User: What chemical problem does this site on DNA polymerase III subunit chi, from Oceanospirillaceae, pose for a nanobody?

Target: MARCDFYVLPSSDVEARIHFLYKLLEKIVSLGHKVYIRAASEQQAKLLDNRIWDYQDQAFLPHSLVAEGLESPIEIGYGDAQPTHKDIFLNFDLEIPDQALSFNRIIEIVVQEQNILEATRCNFRHYKKAGYDIHMNDMRKKN

Starting nanobody: EVQLVESGGGLVQAGGSLRLSCVASGITISDDYLAWYRQPPGNERDWVATIFKEQTNYADSVKGRFTVSRDNAKNTLYLQMNSLEPEDTATYYCWDFGELIWGQGTLVTVSS

The predicted pose of the binder on its target:
Amino acid sequence: MARCDFYVLPSSDVEARIHFLYKLLEKIVSLGHKVYIRAASEQQAKLLDNRIWDYQDQAFLPHSLVAEGLESPIEIGYGDAQPTHKDIFLNFDLEIPDQALSFNRIIEIVVQEQNILEATRCNFRHYKKAGYDIHMNDMRKKN
Amino acid sequence: EVQLVESGGGLVQAGGSLRLSCVASGITISDDYLAWYRQPPGNERDWVATIFKEQTNYADSVKGRFTVSRDNAKNTLYLQMNSLEPEDTATYYCWDFGELIWGQGTLVTVSS
Repeated sequence: MARCDFYVLPSSDVEARIHFLYKLLEKIVSLGHKVYIRAASEQQAKLLDNRIWDYQDQAFLPHSLVAEGLESPIEIGYGDAQPTHKDIFLNFDLEIPDQALSFNRIIEIVVQEQNILEATRCNFRHYKKAGYDIHMNDMRKKN
Repeated sequence: EVQLVESGGGLVQAGGSLRLSCVASGITISDDYLAWYRQPPGNERDWVATIFKEQTNYADSVKGRFTVSRDNAKNTLYLQMNSLEPEDTATYYCWDFGELIWGQGTLVTVSS
């Protein structure tokens, strides 16, 4: 059965989501997996692309926008984008597109900000209805 | 309507124990992601514990002393608090991820 992982962060800061994204990407790439990052818009996709580029001073993260037509272990897209694989779907959109349900694994990153909480709550209910094997990874253990 | 109602708070001596209850109505908690939080006087809410399926997680400050559990037949979440310390004094809240709702809280006061 397809798997869904929620990473629940303690921060209410939306920037914490992007910082955690870097750590996930390092792990995904090091394990030889491919990931498609779904952005809510072209603007968000380009922002993520630039942020991952800037982070490369600290880690090698080969990535591309799907529109560029280049195959890489980290693909970023929005709208009607067609990623080259169905390995890992990492959701940065507020809604979950039907294409996500065809992936082997879905990842959601939750912060304590109202809009993201509401979106990820709705998606949590969606994955339950779809029969996904849901894993909750609580990053709030240390205080 | 969806509600979470906490109870079981009160005054207790340091080293004592309390069991908090959170009764849910309007939702079924058996497959939901549930948590306990606490708000010490004059401070922000701090995460205490979570339960999802068979998995439980605890803040380092309460690990080994507190236990979260639930009774699906009673639709109730529990927090067993042992070896209480004055620093555990707070209003305790239960929280449900599926509906993003909080209970109204139950006050725990630990005296030395």

Expert: It mixes greasy and charged surfaces across a helix and neighbouring strands. A binder must cover the target's Phe124, Ile134 and Met136 while accommodating basic Arg121, Arg125, Lys128 and Arg140 and acidic Asp133 and Asp138. All structures and binding effects here come from prediction, not laboratory measurement. Numbering is sequential along each chain, not by an antibody scheme.

User: What happens with F97Y and L100I, both in CDR3?

Expert: Predicted affinity is much lower. In the starting binder, Phe97 lies against the target's Thr120, Arg121, Phe124 and Met136, and Leu100 against Leu117, Glu118 and Arg121. The mutant adds a hydroxyl and moves a branch point, but has no reliable pose to show which matters.

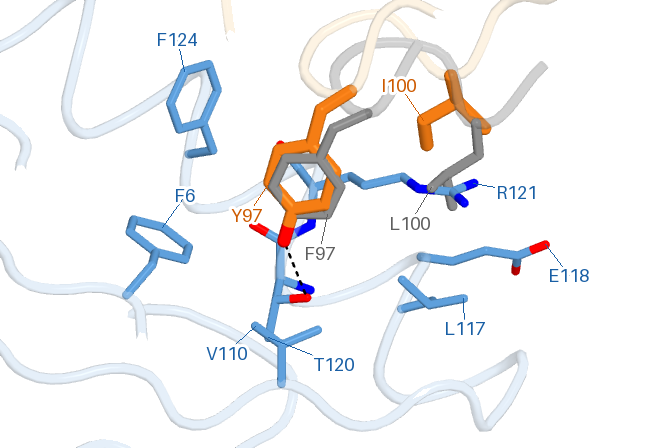
F97Y and L100I near target Leu117, Arg121 and Phe124, with old side chains gray, new ones orange and target residues blue. In every panel, a dashed line is a polar contact in that particular model; the text goes by what most predictions agree on, which may be fewer bonds.

User: And D32S in CDR1 with Y58F in CDR2?

Expert: Predicted binding is essentially unchanged. Binder position 32 goes from grazing the target's Phe124 to grazing Lys128, and 58 loses a faint touch on Lys141. Neither original side chain seems to contribute much.

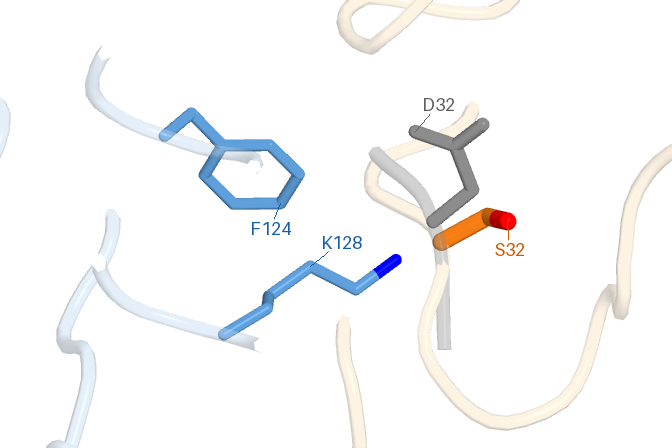
D32S beside target Phe124 and Lys128.

User: What about A59L in CDR2?

Expert: It is predicted to be tolerated, without gain. Leucine reaches the target's Asn143, which alanine does not, but binder Asp31 loses its backbone hydrogen bond to Lys128 and Leu100 its packing on Glu118. The starting design remains the current lead.

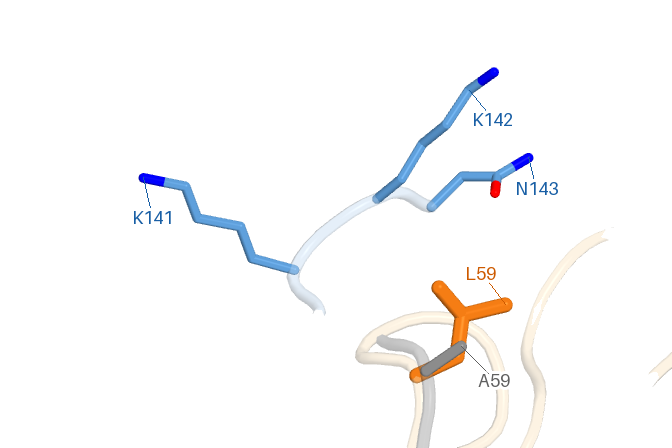
A59L near target Lys141, Lys142 and Asn143.

User: How does Y33N in CDR1 fare?

Expert: It comes out far behind in the prediction, with no dependable pose. Binder Tyr33 covers the target's Val8 and Met136 and hydrogen-bonds to Asp138 and Arg140. Asparagine is probably too short to do both jobs.

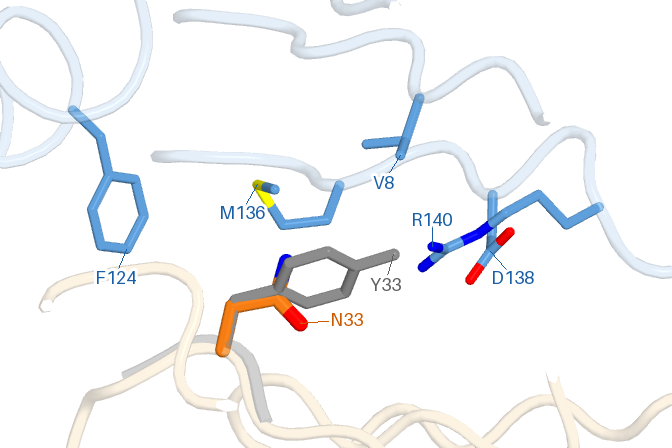
Y33N overlaid on the earlier pose, near target Val8, Met136, Asp138 and Arg140.

User: And the charge reversal K53E in CDR2?

Expert: It is predicted to weaken binding sharply. Binder Lys53 forms a salt bridge with the target's Asp133 and a hydrogen bond to the Ile134 backbone. The mutant's placement is uncertain, but glutamate would likely repel Asp133 and cannot donate that bond.

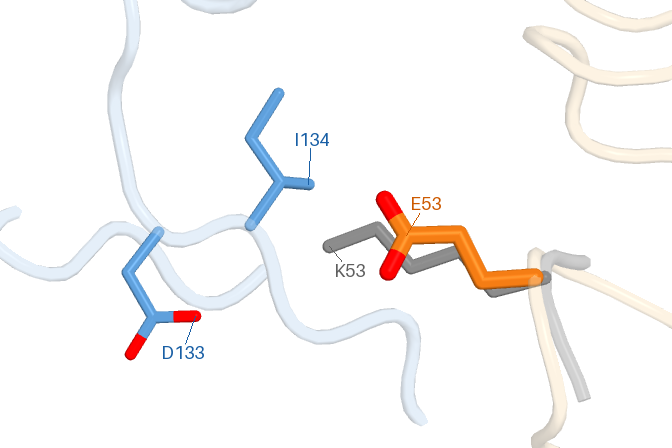
K53E beside target Asp133 and Ile134.

User: What about Y33E with F52Y in CDR2?

Expert: The pair is expected to hurt badly, and no clear pose emerges. Binder Phe52 normally rests on the target's Phe124, Ile134 and Met136. A hydroxyl may suit that greasy patch poorly, while Glu33 would replace a ring with negative charge near Asp138.

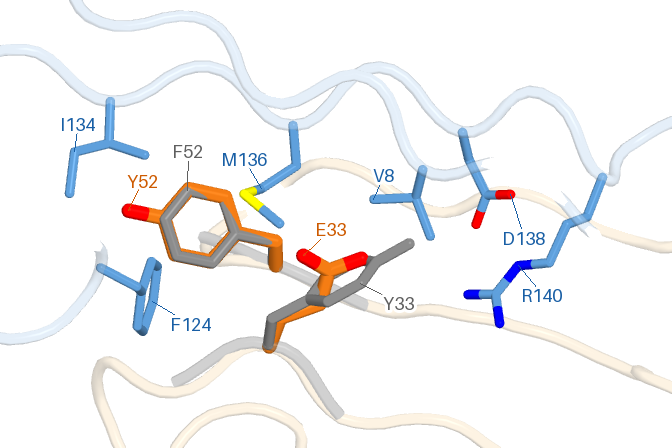
Y33E and F52Y overlaid on the earlier pose, near target Phe124, Met136 and Asp138.

User: How about D31N in CDR1 with L100F?

Expert: Predicted affinity falls steeply. Neutralizing binder Asp31 would remove its salt bridge to the target's Lys128, and phenylalanine may be too bulky where Leu100 fits against the helix. Without a trustworthy pose, either could be responsible.

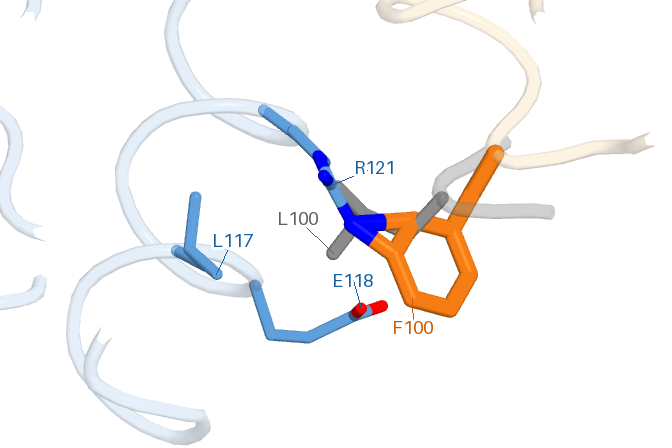
L100F near target Leu117, Glu118 and Arg121.

User: And Y33L with Y58L?

Expert: This mutant is predicted to be very damaging and has no settled pose. Leucine cannot make binder Tyr33's hydrogen bonds to the target's Asp138 and Arg140. Tyr58 is peripheral, so position 33 is the likelier cause.

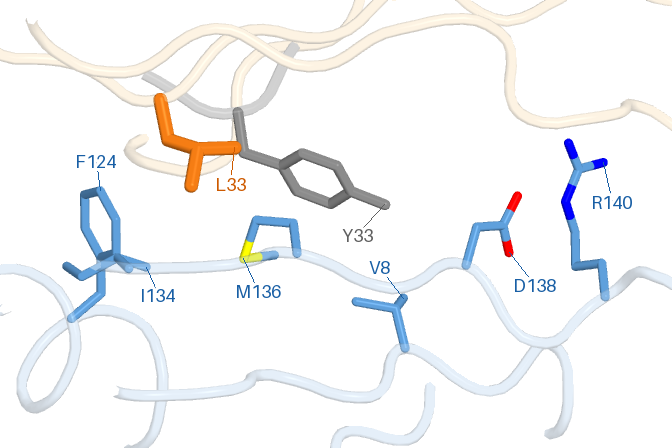
Y33L near target Val8, Met136, Asp138 and Arg140.

User: What if F52Y and L100F are combined?

Expert: They come out well behind in the prediction, again without a reliable pose. Both enlarge binder side chains that already pack against the target, so crowding is plausible, though neither substitution is isolated.

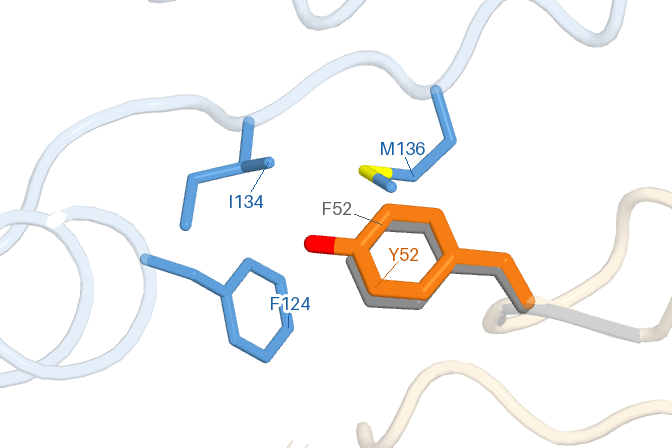
F52Y overlaid on the earlier pose, near target Phe124, Ile134 and Met136.

User: What do Y58T and F97Y do?

Expert: Predicted affinity is higher, and this mutant becomes the current lead. Binder Tyr97 keeps the old ring's packing, reaches the target's Phe6, and hydrogen-bonds to Thr120 and the backbone of Thr120 and Arg121. Thr58 makes no lasting contact. That points to tyrosine for the gain, and to L100I for the earlier loss, though neither is tested alone.

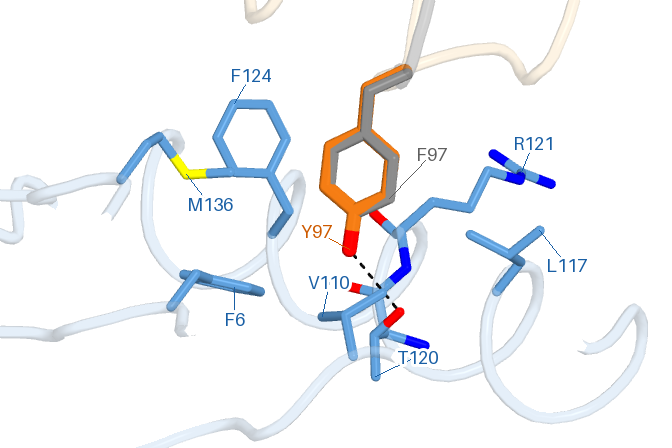
F97Y among target Phe6, Thr120, Arg121, Phe124 and Met136.

User: And G98E in CDR3?

Expert: It is predicted to strengthen binding and joins the current lead. Glycine offers only a backbone hydrogen bond to the target's Arg121. Glutamate keeps it, lies against Phe124, Arg125 and Lys128, and forms salt bridges with Arg125 and Lys128. An acid appears to complement this basic helix face.

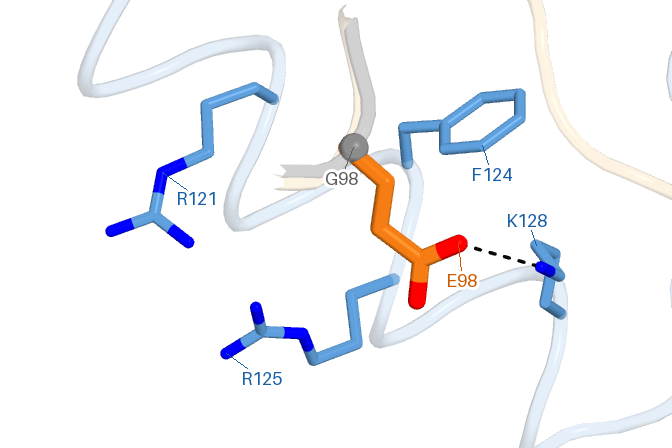
G98E beside target Arg121, Phe124, Arg125 and Lys128.

User: How does A59L fare alongside E99H in CDR3?

Expert: Predicted affinity is far lower. Binder Leu59 again meets the target's Asn143, while His99 trades glutamate's salt bridge with Arg125 for glancing contact. Binder Tyr97 slips off Phe6 and Met136, and the Lys128 salt bridge passes from binder Asp31 to Asp32. A new backbone bond between binder Asp60 and target Lys141 apparently cannot compensate.

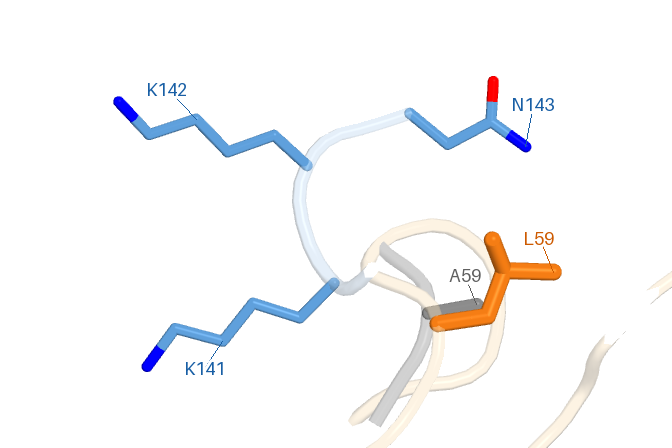
A59L beside target Lys141, Lys142 and Asn143.

User: And D32E with E99H?

Expert: This pair comes out ahead in the prediction and becomes the current lead. Binder Glu32, longer than aspartate, reaches the target's Lys128 for a salt bridge, and His99 replaces the Arg125 salt bridge with a hydrogen bond. Histidine's effect thus seems to depend on the accompanying substitution.

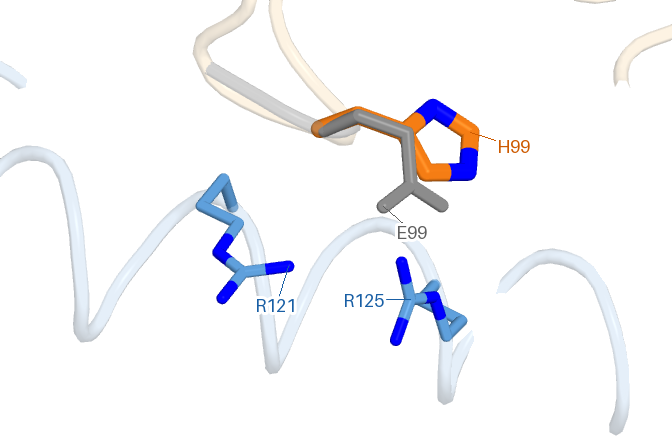
E99H near target Arg121 and Arg125.

User: What about Y97R with E98H?

Expert: They are expected to hurt greatly, and the pose becomes uncertain. Arginine would bring positive charge near the target's Arg121 in place of a well-packed ring, and histidine would forfeit binder Glu98's salt bridges.

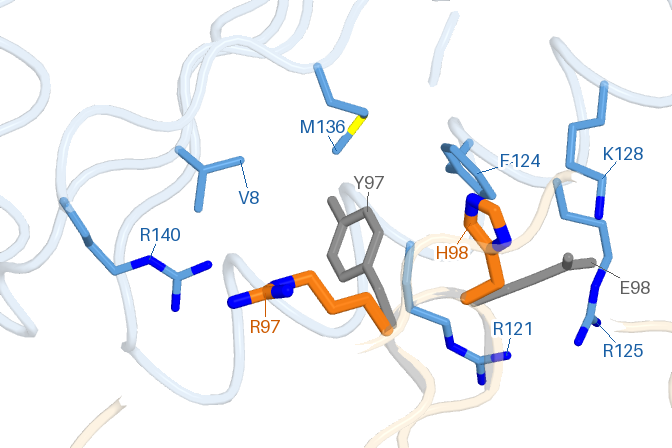
Y97R and E98H overlaid on the earlier pose, near target Arg121, Phe124, Arg125 and Lys128.

User: And F52L with Y97R?

Expert: Predicted binding is much weaker, with no credible pose. The binder loses both rings that meet the target's Phe124 and Met136, probably leaving that patch poorly covered.

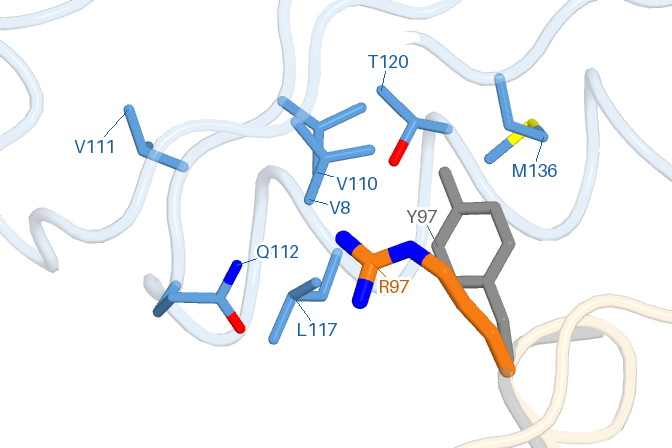
Y97R overlaid on the earlier pose, near target Leu117, Thr120 and Met136.

User: What about F52W with Y97M?

Expert: The mutant falls far behind in the prediction and cannot be placed reliably. Tryptophan may overfill binder Phe52's space, and methionine lacks Tyr97's ring and the hydroxyl that can bond to the target's Thr120. Hydrophobicity alone seems insufficient.

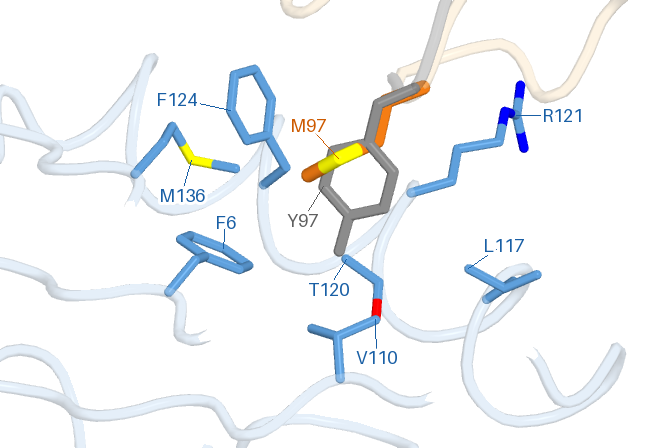
Y97M among target Phe6, Thr120, Arg121 and Phe124.

User: How do F52Y and H99E fare?

Expert: They are predicted to be strongly damaging. Binder Tyr52 still covers the target's Phe124, Ile134 and Met136, and Glu99 regains the Arg125 salt bridge, but binder Lys53 loses its bond to the Ile134 backbone. The hydroxyl may disturb CDR2, though these contacts hardly explain so large a drop.

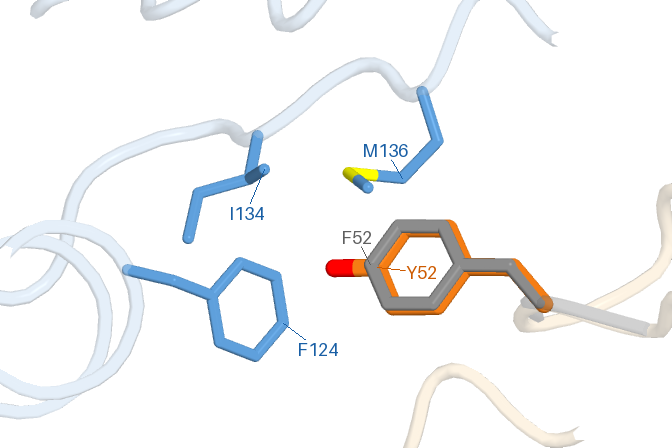
F52Y against target Phe124, Ile134 and Met136.

User: And Y33F with E98A?

Expert: Predicted affinity is much lower. Both binder positions keep their packing, but Phe33 lacks the hydrogen bonds to the target's Asp138 and Arg140, and Ala98 the salt bridges to Arg125 and Lys128. The polar tips appear important, although their shares cannot be separated.

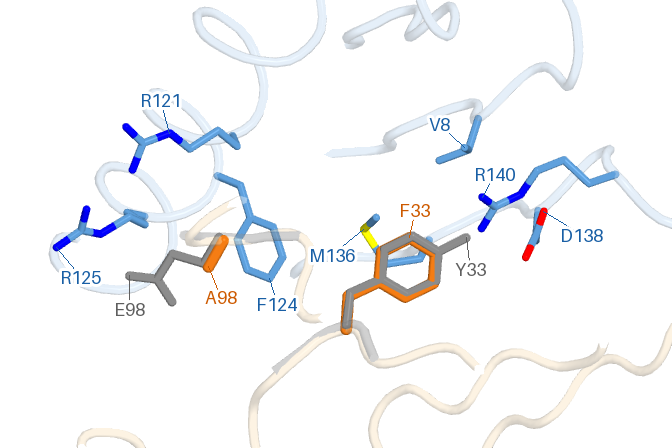
Y33F and E98A near target Arg125, Met136, Asp138 and Arg140.

User: Which design is best overall?

Expert: The one carrying D32E, Y58T, F97Y, G98E and E99H, which comes out far ahead of the start in the prediction, with a confidently modelled interface.

Final nanobody: EVQLVESGGGLVQAGGSLRLSCVASGITISDEYLAWYRQPPGNERDWVATIFKEQTNTADSVKGRFTVSRDNAKNTLYLQMNSLEPEDTATYYCWDYEHLIWGQGTLVTVSS

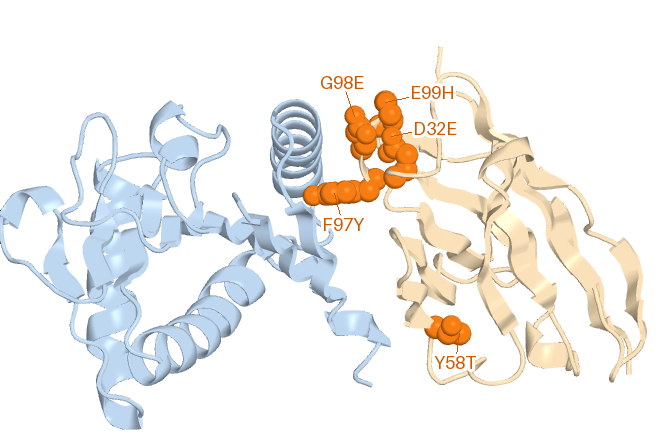
The final complex, with the target pale blue, the binder pale orange and substituted side chains as orange spheres.

User: What does this target want from a binder?

Expert: The predictions favor an aromatic core with well-placed polar groups. Binder Phe52 and Tyr97 cover the target's Phe124 and Met136, with Tyr97 also bonding to Thr120. Binder Tyr33 combines packing with hydrogen bonds to Asp138 and Arg140, supported by the unvaried Tyr37, Trp47, Thr50 and Asn57.

Around that core, they favor acids at binder positions 31, 32 and 98 facing the target's Lys128 and Arg125, lysine at 53 facing Asp133, and leucine at 100 against the helix. His99 suits Arg125 in the company of Glu32, while position 58 appears permissive.

They argue against an acid at 53, replacing Tyr33, losing the ring at 97, stripping the charge from 98, or reshaping Phe52 or Leu100, although most of these warnings rest on paired substitutions.